Client: What is the target, and where is the site?

Consultant: It is a bacterial heavy-metal-associated domain. The site spans the N-terminal strand, a loop leading into a helix, and the C-terminal tail.

Client: My binder is a nanobody, numbered sequentially along its chain.

Target: MKELEIGVNGMNCGHCKMAVENELKDLSGVSNAEVSLEEKKVTVSLEDESLSVDKLYEAIEEAGFEPVK

Starting binder: QVQLVESGGGSVQAGGSLRLSCAASGTTFSDLDVGWFRQAPGKEREGVAALLRGGSIRYYADSVKGRFTVSLDNAKNTVYLQMNSLKPEDTALYYCAAEDLGNVVLVTEEKFAYWGQGTQVTVSA

The predicted pose of the binder on its target:
């Protein structure tokens, strides 16, 4: 299992954390996602290493926030 | 032509720290996927950490998460691997590798075209 760290702008509350985590967990190949509001990032645990970077970015955008690119 | 040079390897006791450096010429790391790999004696070379998409995504193998940190200094065009809480199992030849930006999160040696010569890290019990 591998971990990715992605910066996320605009998260400032518990609803923000849950929204981002839920969108990422819905992706095939993602086993877990954990937001740190303090560090303004999400840590994504992968089961499938073929997952597209664009899919990760799209999930964060669907939650209403901006990935740091 | 792209050249990668690793440095910072050495011997430490378990629990110690080292910082590896990878300097590039002929390219700019912000335009690349960059990975740190290691090969222990008798084992296959494995990816341990990477900066994907020019450094916007950090990647860590489970065996090093929480202990290793990868970073980029754009002004020096140098990638670092900070290794903390080192264990004897971390003993290996560590390589810096690079490739043009990709759209997948996979970090395997087959994906990387440019390689350094490696720097040895030895961790004593």
């Amino acid at each position: 299992m591998k971990e990715l760290e992605i910066g996320v702008n605009g998260m400032n509350c518990g609803h923000c954390k849950m929204a981002v985590e839920n969108e990422l967990k819905d992706l095939s190949g993602v086993s877990n996602a954990e937001v740190s509001l303090e560090e303004k990032k999400v840590t994504v645990s992968l089961e499938d290493e073929s997952l597209s970077v664009d899919k990760l970015y799209e999930a964060i955008e669907e939650a209403g926030f901006e990935p740091v690119k | 032509q792209v050249q990668l040079v690793e440095s910072g390897g050495g011997s430490v006791q378990a629990g110690g720290s080292l910082r590896l450096s990878c300097a590039a010429s002929g390219t700019t790391f912000s335009d690349l996927d960059v990975g740190w790999f290691r090969q222990a004696p008798g084992k296959e070379r494995e990816g341990v950490a990477a900066l994907l998409r020019g450094g916007s995504i950090r990647y860590y193998a489970d065996s090093v998460k929480g202990r290793f940190t990868v970073s980029l200094d754009n002004a020096k065009n140098t990638v670092y691997l900070q290794m903390n809480s080192l264990k004897p199992e971390d003993t290996a030849l560590y390589y810096c590798a690079a490739e043009d930006l990709g759209n997948v999160v996979l970090v395997t040696e087959e994906k990387f075209a440019y390689w350094g010569q490696g720097t040895q890290v030895t961790v004593s019990a």

Consultant: All structures here are computed, as is every verdict on whether binding improves, weakens or stays put; nothing is measured. Each variant is built on and compared with the incumbent, the best design so far.

Client: Binder R53, in CDR2, rests on target V53 and forms a salt bridge with target D54. Assume R53S is introduced. Is binding predicted to drop?

Consultant: No, it's predicted to rise, making this the incumbent. The serine hydrogen-bonds to target Y57, which binder S56 stops doing. A small polar group may fit beside this helix better than a long arginine.

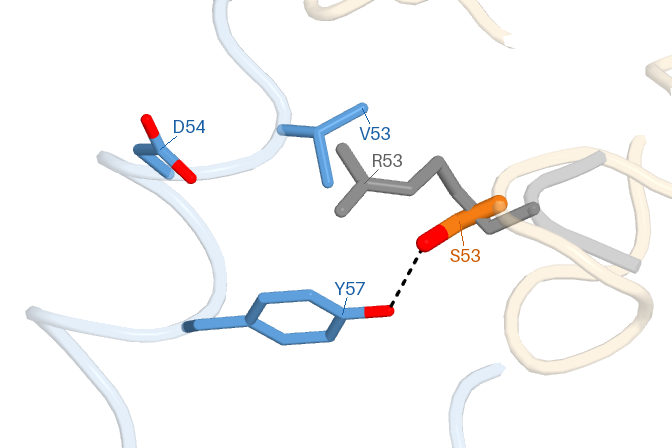
R53S near target V53, D54 and Y57, with the old side chain gray, the new one orange and target residues blue. Only one of the repeated predictions is pictured each time, with dashes for its possible hydrogen bonds; some don't hold up in repeat predictions, and the text doesn't count them.

Client: Binder S56 now touches only target K69. What happens to affinity with S56Y?

Consultant: Predicted affinity rises, and the swap stays. The tyrosine lies against target Y57, P67, V68 and K69, while binder G54 gains a backbone hydrogen bond to K69. The ring probably covers surface that serine cannot reach.

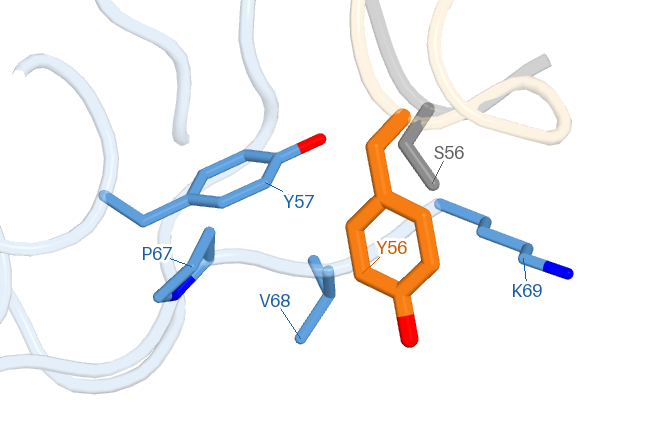
S56Y with target Y57, P67, V68 and K69.

Client: Besides that G54 bond, binder V105 in CDR3 contacts target L4 and L46 and pairs backbones with target L51. Rate G54D/V105I as positive, negative or null for affinity.

Consultant: Strongly negative, most likely. The aspartate gains a salt bridge to target K69, but the isoleucine loses the L51 pairing, and binder R58 and Y60 lose bonds to the target's first strand. Extra bulk may displace the binder, though neither swap is isolated.

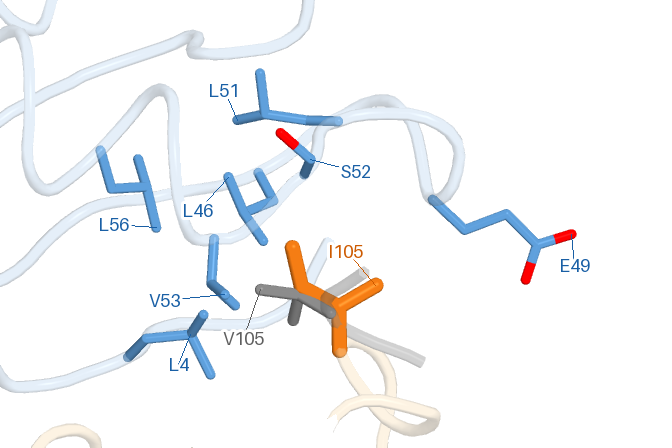
V105I with target L4, L46, L51 and V53.

Client: Binder R58 holds target E5 by backbone bond and salt bridge, and binder Y59 leans on target K2 and L4. Could R58N/Y59K give a tighter hold?

Consultant: No, a far looser one is predicted, with no reliable pose. Removing both the charge pair and the ring may undermine the pairing along that strand.

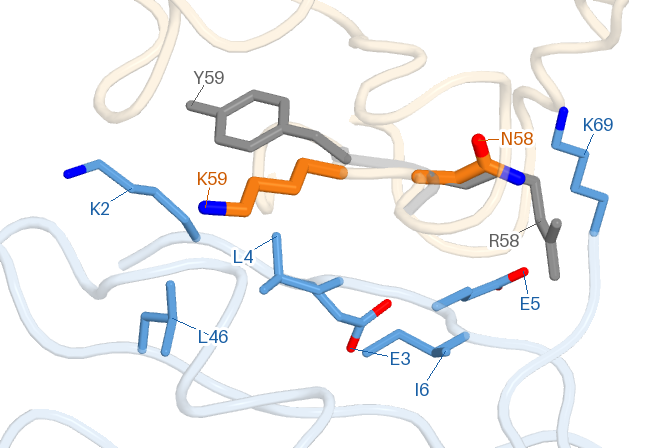
R58N/Y59K laid onto the earlier pose, near target K2, L4 and E5.

Client: Back to V105, against target L4, L46 and L51. With V105L alone, is binding predicted to drop?

Consultant: Yes, sharply. Leucine reaches target V53 and gains a backbone bond to target K2, but loses the L51 pairing, and the same R58 and Y60 bonds go. This hydrophobic patch seems sized for valine.

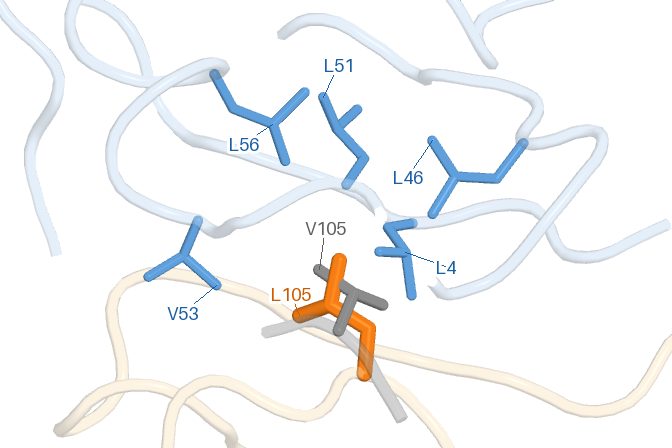
V105L with target L4, L46, L51 and V53.

Client: What does Y59R do to affinity, replacing the ring against target K2 and L4?

Consultant: Predicted affinity falls steeply, and no dependable pose emerges. In this background arginine apparently cannot replace the ring, and there are no contacts to say why.

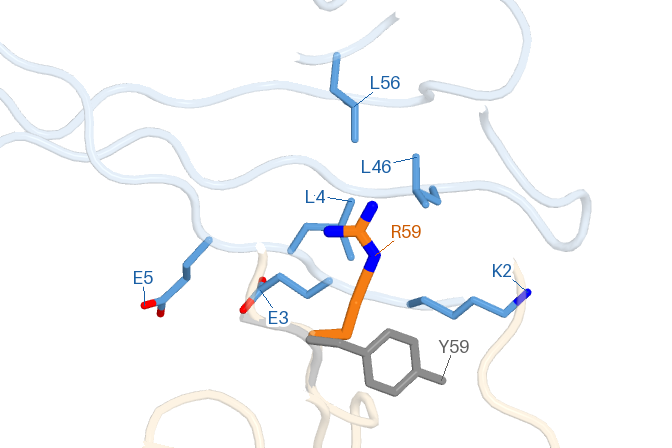
Y59R laid onto the earlier pose, near target K2, E3 and L4.

Client: Binder G54 bonds to target K69, and binder V104 only grazes target S50 through V53. How would you rate G54D/V104I?

Consultant: Strongly negative, by prediction. The K69 salt bridge appears again, the isoleucine merely brushes target V53, and binder R58 and Y60 again lose strand bonds. G54D is now shared by two poor variants, which suggests the loop needs glycine's flexibility without proving it.

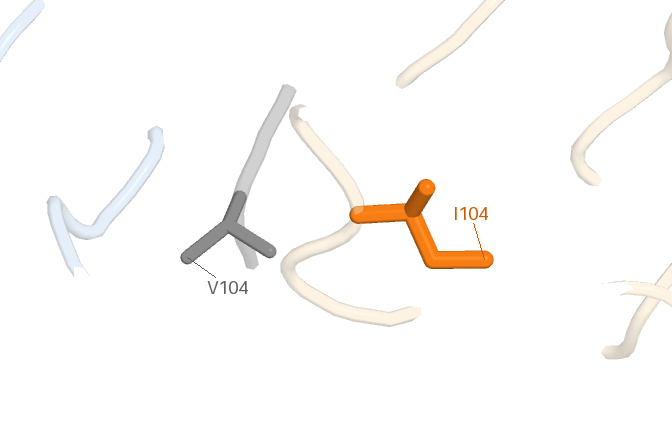
V104I, with the old binder laid onto the new pose and no target residue close enough to draw.

Client: Y59 still lies on target K2 and L4, and V104 at the fringe. Could Y59R/V104E tighten the hold?

Consultant: Yes, a tighter hold is predicted, and this becomes the incumbent. The arginine hydrogen-bonds to the backbone of target M1 and E3, rests on M1 and L4, and forms a salt bridge with target E49. Binder Y60 gives up its backbone bond to E3. Since Y59R alone fares badly, the glutamate matters, yet it hardly touches the target. It may offset the added positive charge.

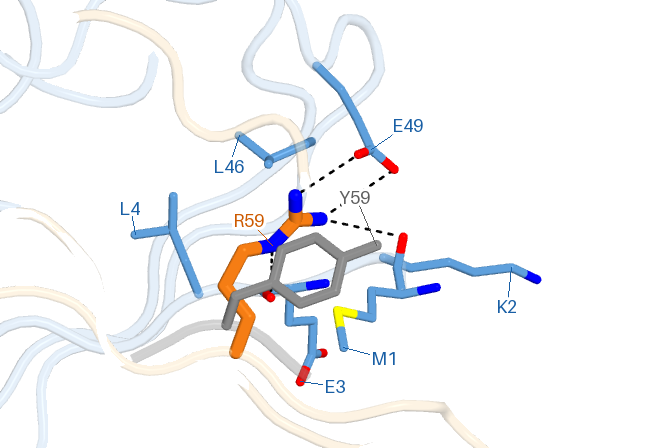
Y59R with target M1, E3, L4 and E49.

Client: Assume R59Y/E104D, replacing that well-connected arginine and shortening the fringe glutamate. Is binding predicted to drop?

Consultant: Yes, it is. Tyrosine returns to target K2 and L4, and binder Y60 regains its backbone bond, but the E49 salt bridge and the M1 contacts go. The aspartate stays peripheral, so losing arginine is the likelier cause.

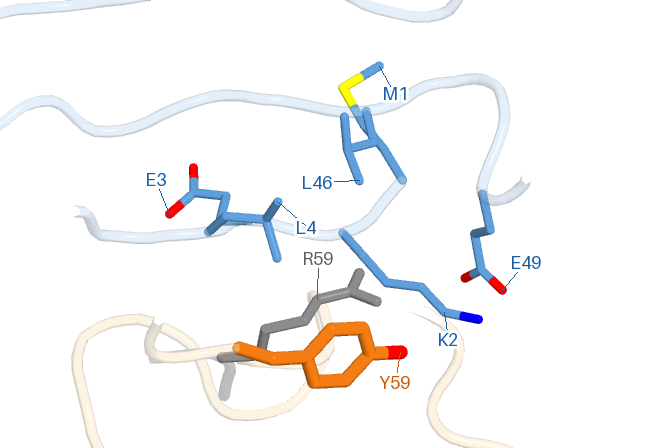
R59Y with target M1, K2, L4 and E49.

Client: Binder S53 bonds to target Y57, and R59 links target M1, E3 and E49. What happens with S53W/R59K?

Consultant: Predicted affinity falls. Lysine keeps the salt bridge but misses the E3 backbone. Tryptophan trades the hydrogen bond for packing on target V53 and Y57, and binder I57 loses touch with Y57. Crowding or lysine's poorer supply of hydrogen-bond donors could be responsible.

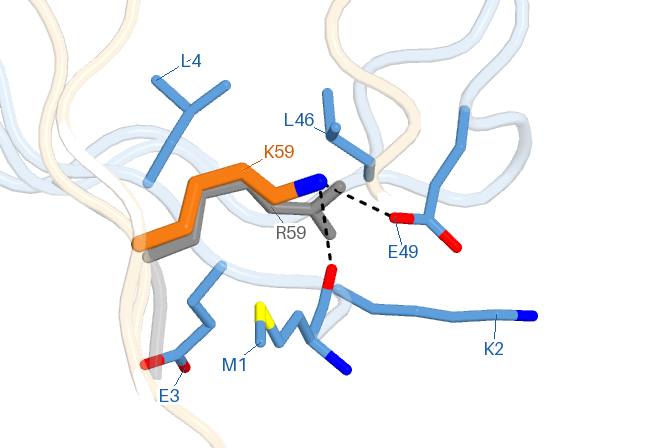
R59K with target M1, E3, L4 and E49.

Client: Binder R58 still has its backbone bond and salt bridge to target E5. Rate R58T.

Consultant: Negative, most likely. Threonine keeps only the backbone bond. Farther off, binder G54 loses target K69, and binder Y56 loses target Y57 and P67, so the arginine may help position all of CDR2.

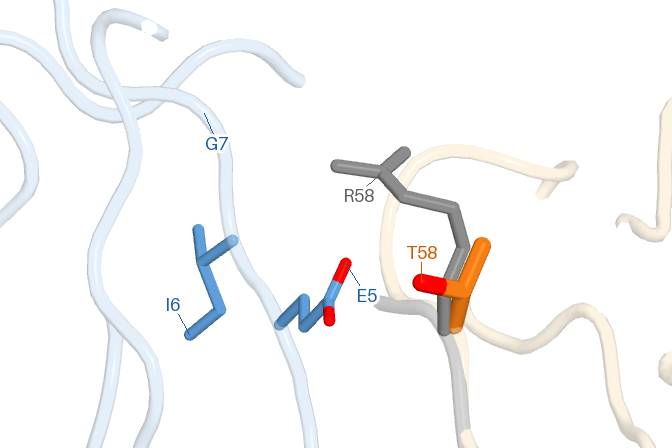
R58T with target E5, I6 and G7.

Client: Could R59V/E104S tighten the hold, replacing the partner of target E49 and the glutamate skimming target L51 and V53?

Consultant: No, the modelled hold is looser. Valine still touches target M1 and L4, but its side chain offers no hydrogen bond or charge, and the serine makes little contact. Packing alone seems insufficient at 59, though 104 may contribute.

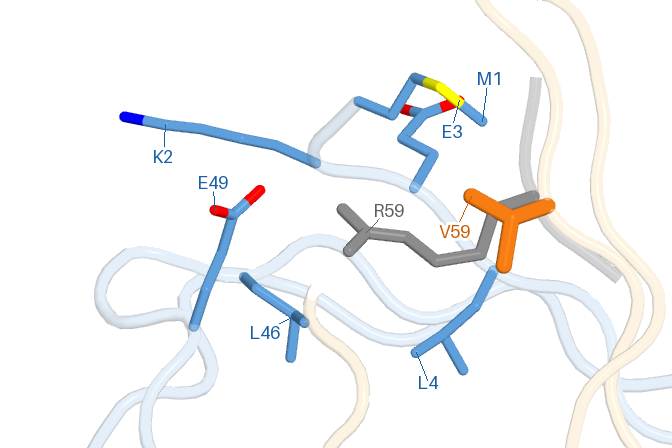
R59V with target M1, L4 and E49.

Client: Binder Y56 covers target Y57 and P67 through K69, while R59 reaches target M1 and E49. With Y56S/R59Y, is binding predicted to drop?

Consultant: Yes, by a lot. Serine touches only K69, binder G54 loses its bond there, and the tyrosine forfeits the E49 salt bridge. Both edges of the interface probably weaken together.

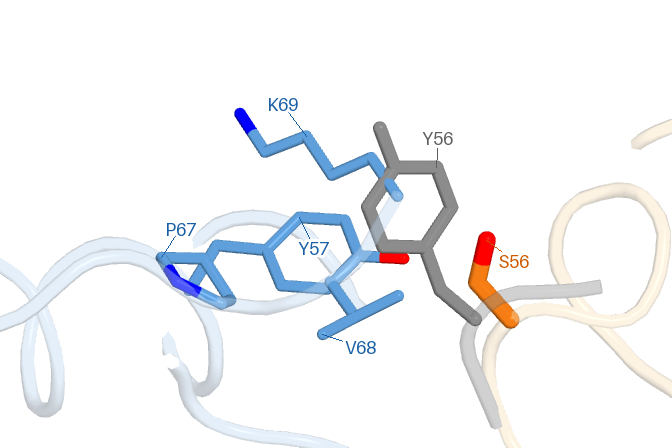
Y56S with target Y57, P67, V68 and K69.

Client: Binder E104 scarcely meets target L51 and V53. What happens with E104K?

Consultant: Predicted affinity collapses, leaving no trustworthy pose. Direct contacts don't explain it. Attraction to an acidic target would be the simple expectation, so the glutamate may instead help organize the binder's own loops around R59.

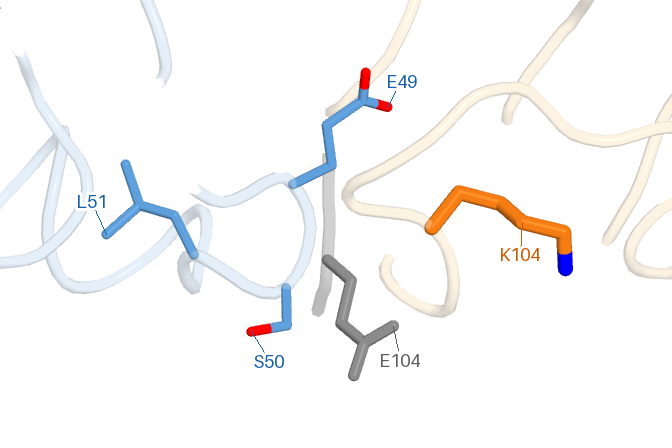
E104K laid onto the earlier pose, near target E49, S50 and L51.

Client: Binder I57 nestles among target L4, I6, V53 and Y57, and binder G102 just brushes V53. Rate I57L/G102E.

Consultant: Strongly negative, most likely, with no credible pose. Leucine's different branching may misfit the hydrophobic patch, or losing glycine may distort CDR3; the pair can't be separated.

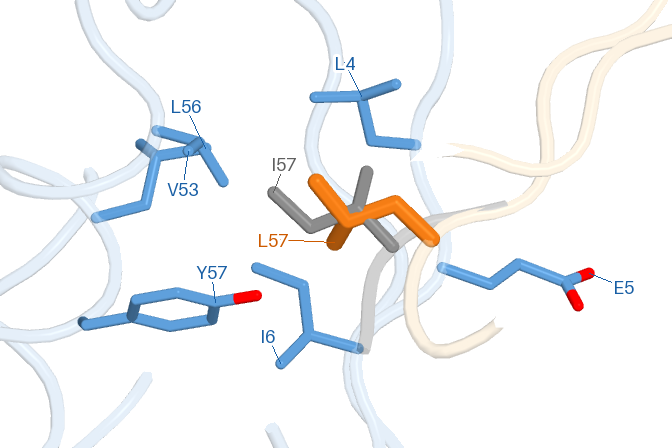
I57L with target L4, I6, V53 and Y57.

Client: Binder L106 rests on target E49 and pairs with its backbone, and binder V107 touches target M1. Could L106R/V107A tighten the hold?

Consultant: Yes, in the prediction, and it takes over as incumbent. Arginine keeps the E49 contacts and adds a hydrogen bond to target S50, while alanine makes a backbone bond to E49. Binder V105 also gains contact with target L46, though R58 loses its salt bridge. Together the swaps probably seat CDR3 better on this polar loop.

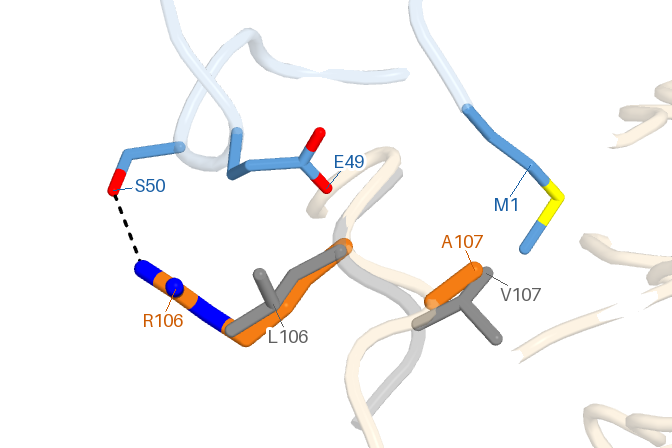
L106R/V107A with target M1, E49 and S50.

Client: Binder N103 pairs backbones with target V53, and V105 does so with target L51 while touching L4, L46 and E49. Assume N103K/V105L. Is binding predicted to drop?

Consultant: Yes, heavily. Lysine gains a salt bridge to target D54 and leucine reaches target L56, but the L51 pairing goes, as does binder R106's grip on E49. That echoes V105L alone, making leucine the main suspect.

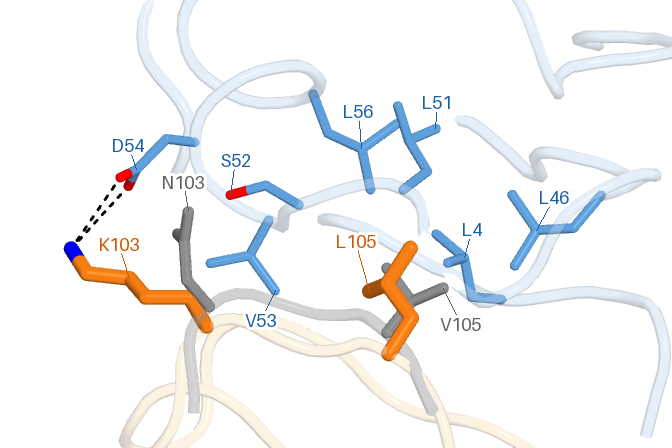
N103K/V105L with target L51, V53, D54 and L56.

Client: Which design comes out best?

Consultant: The one carrying R53S/S56Y/Y59R/V104E/L106R/V107A. It is predicted to bind far better than the start, with a confidently modelled interface.

Final binder: QVQLVESGGGSVQAGGSLRLSCAASGTTFSDLDVGWFRQAPGKEREGVAALLSGGYIRRYADSVKGRFTVSLDNAKNTVYLQMNSLKPEDTALYYCAAEDLGNEVRATEEKFAYWGQGTQVTVSA

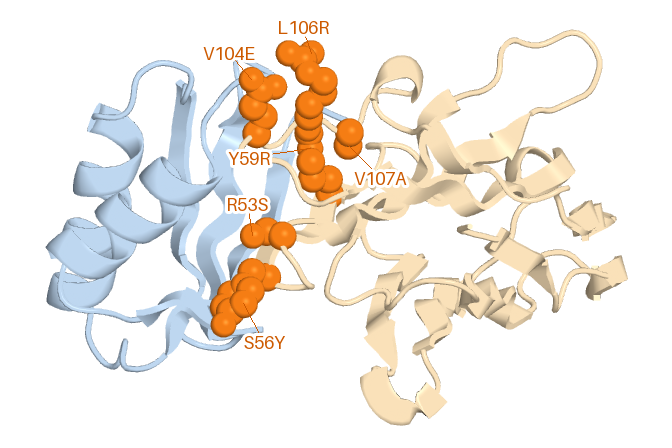
The final complex, target pale blue and binder pale orange, with side chains changed from the start as orange spheres.

Client: So what does this target want from a binder?

Consultant: The predictions favor a snug hydrophobic center: binder I57 against target L4, I6, V53 and Y57, and binder V105 against target L4, L46 and L51. Backbone bonds frame it, from binder R58 to target E5 and from CDR3 to target E49, L51 and V53.

Around that, they favor a small polar residue at binder 53, an aromatic at 56 for the target's tail, and arginine at 58. Arginine at 59 suits the target's N-terminus and E49, but is favored only alongside glutamate at 104. Arginine at 106 with alanine at 107 suits the target's loop.

They disfavor larger side chains at binder 105, lysine at 104 and, less certainly, replacing the glycines at 54 and 102. A new salt bridge is not expected to pay off when backbone pairing around the center is lost.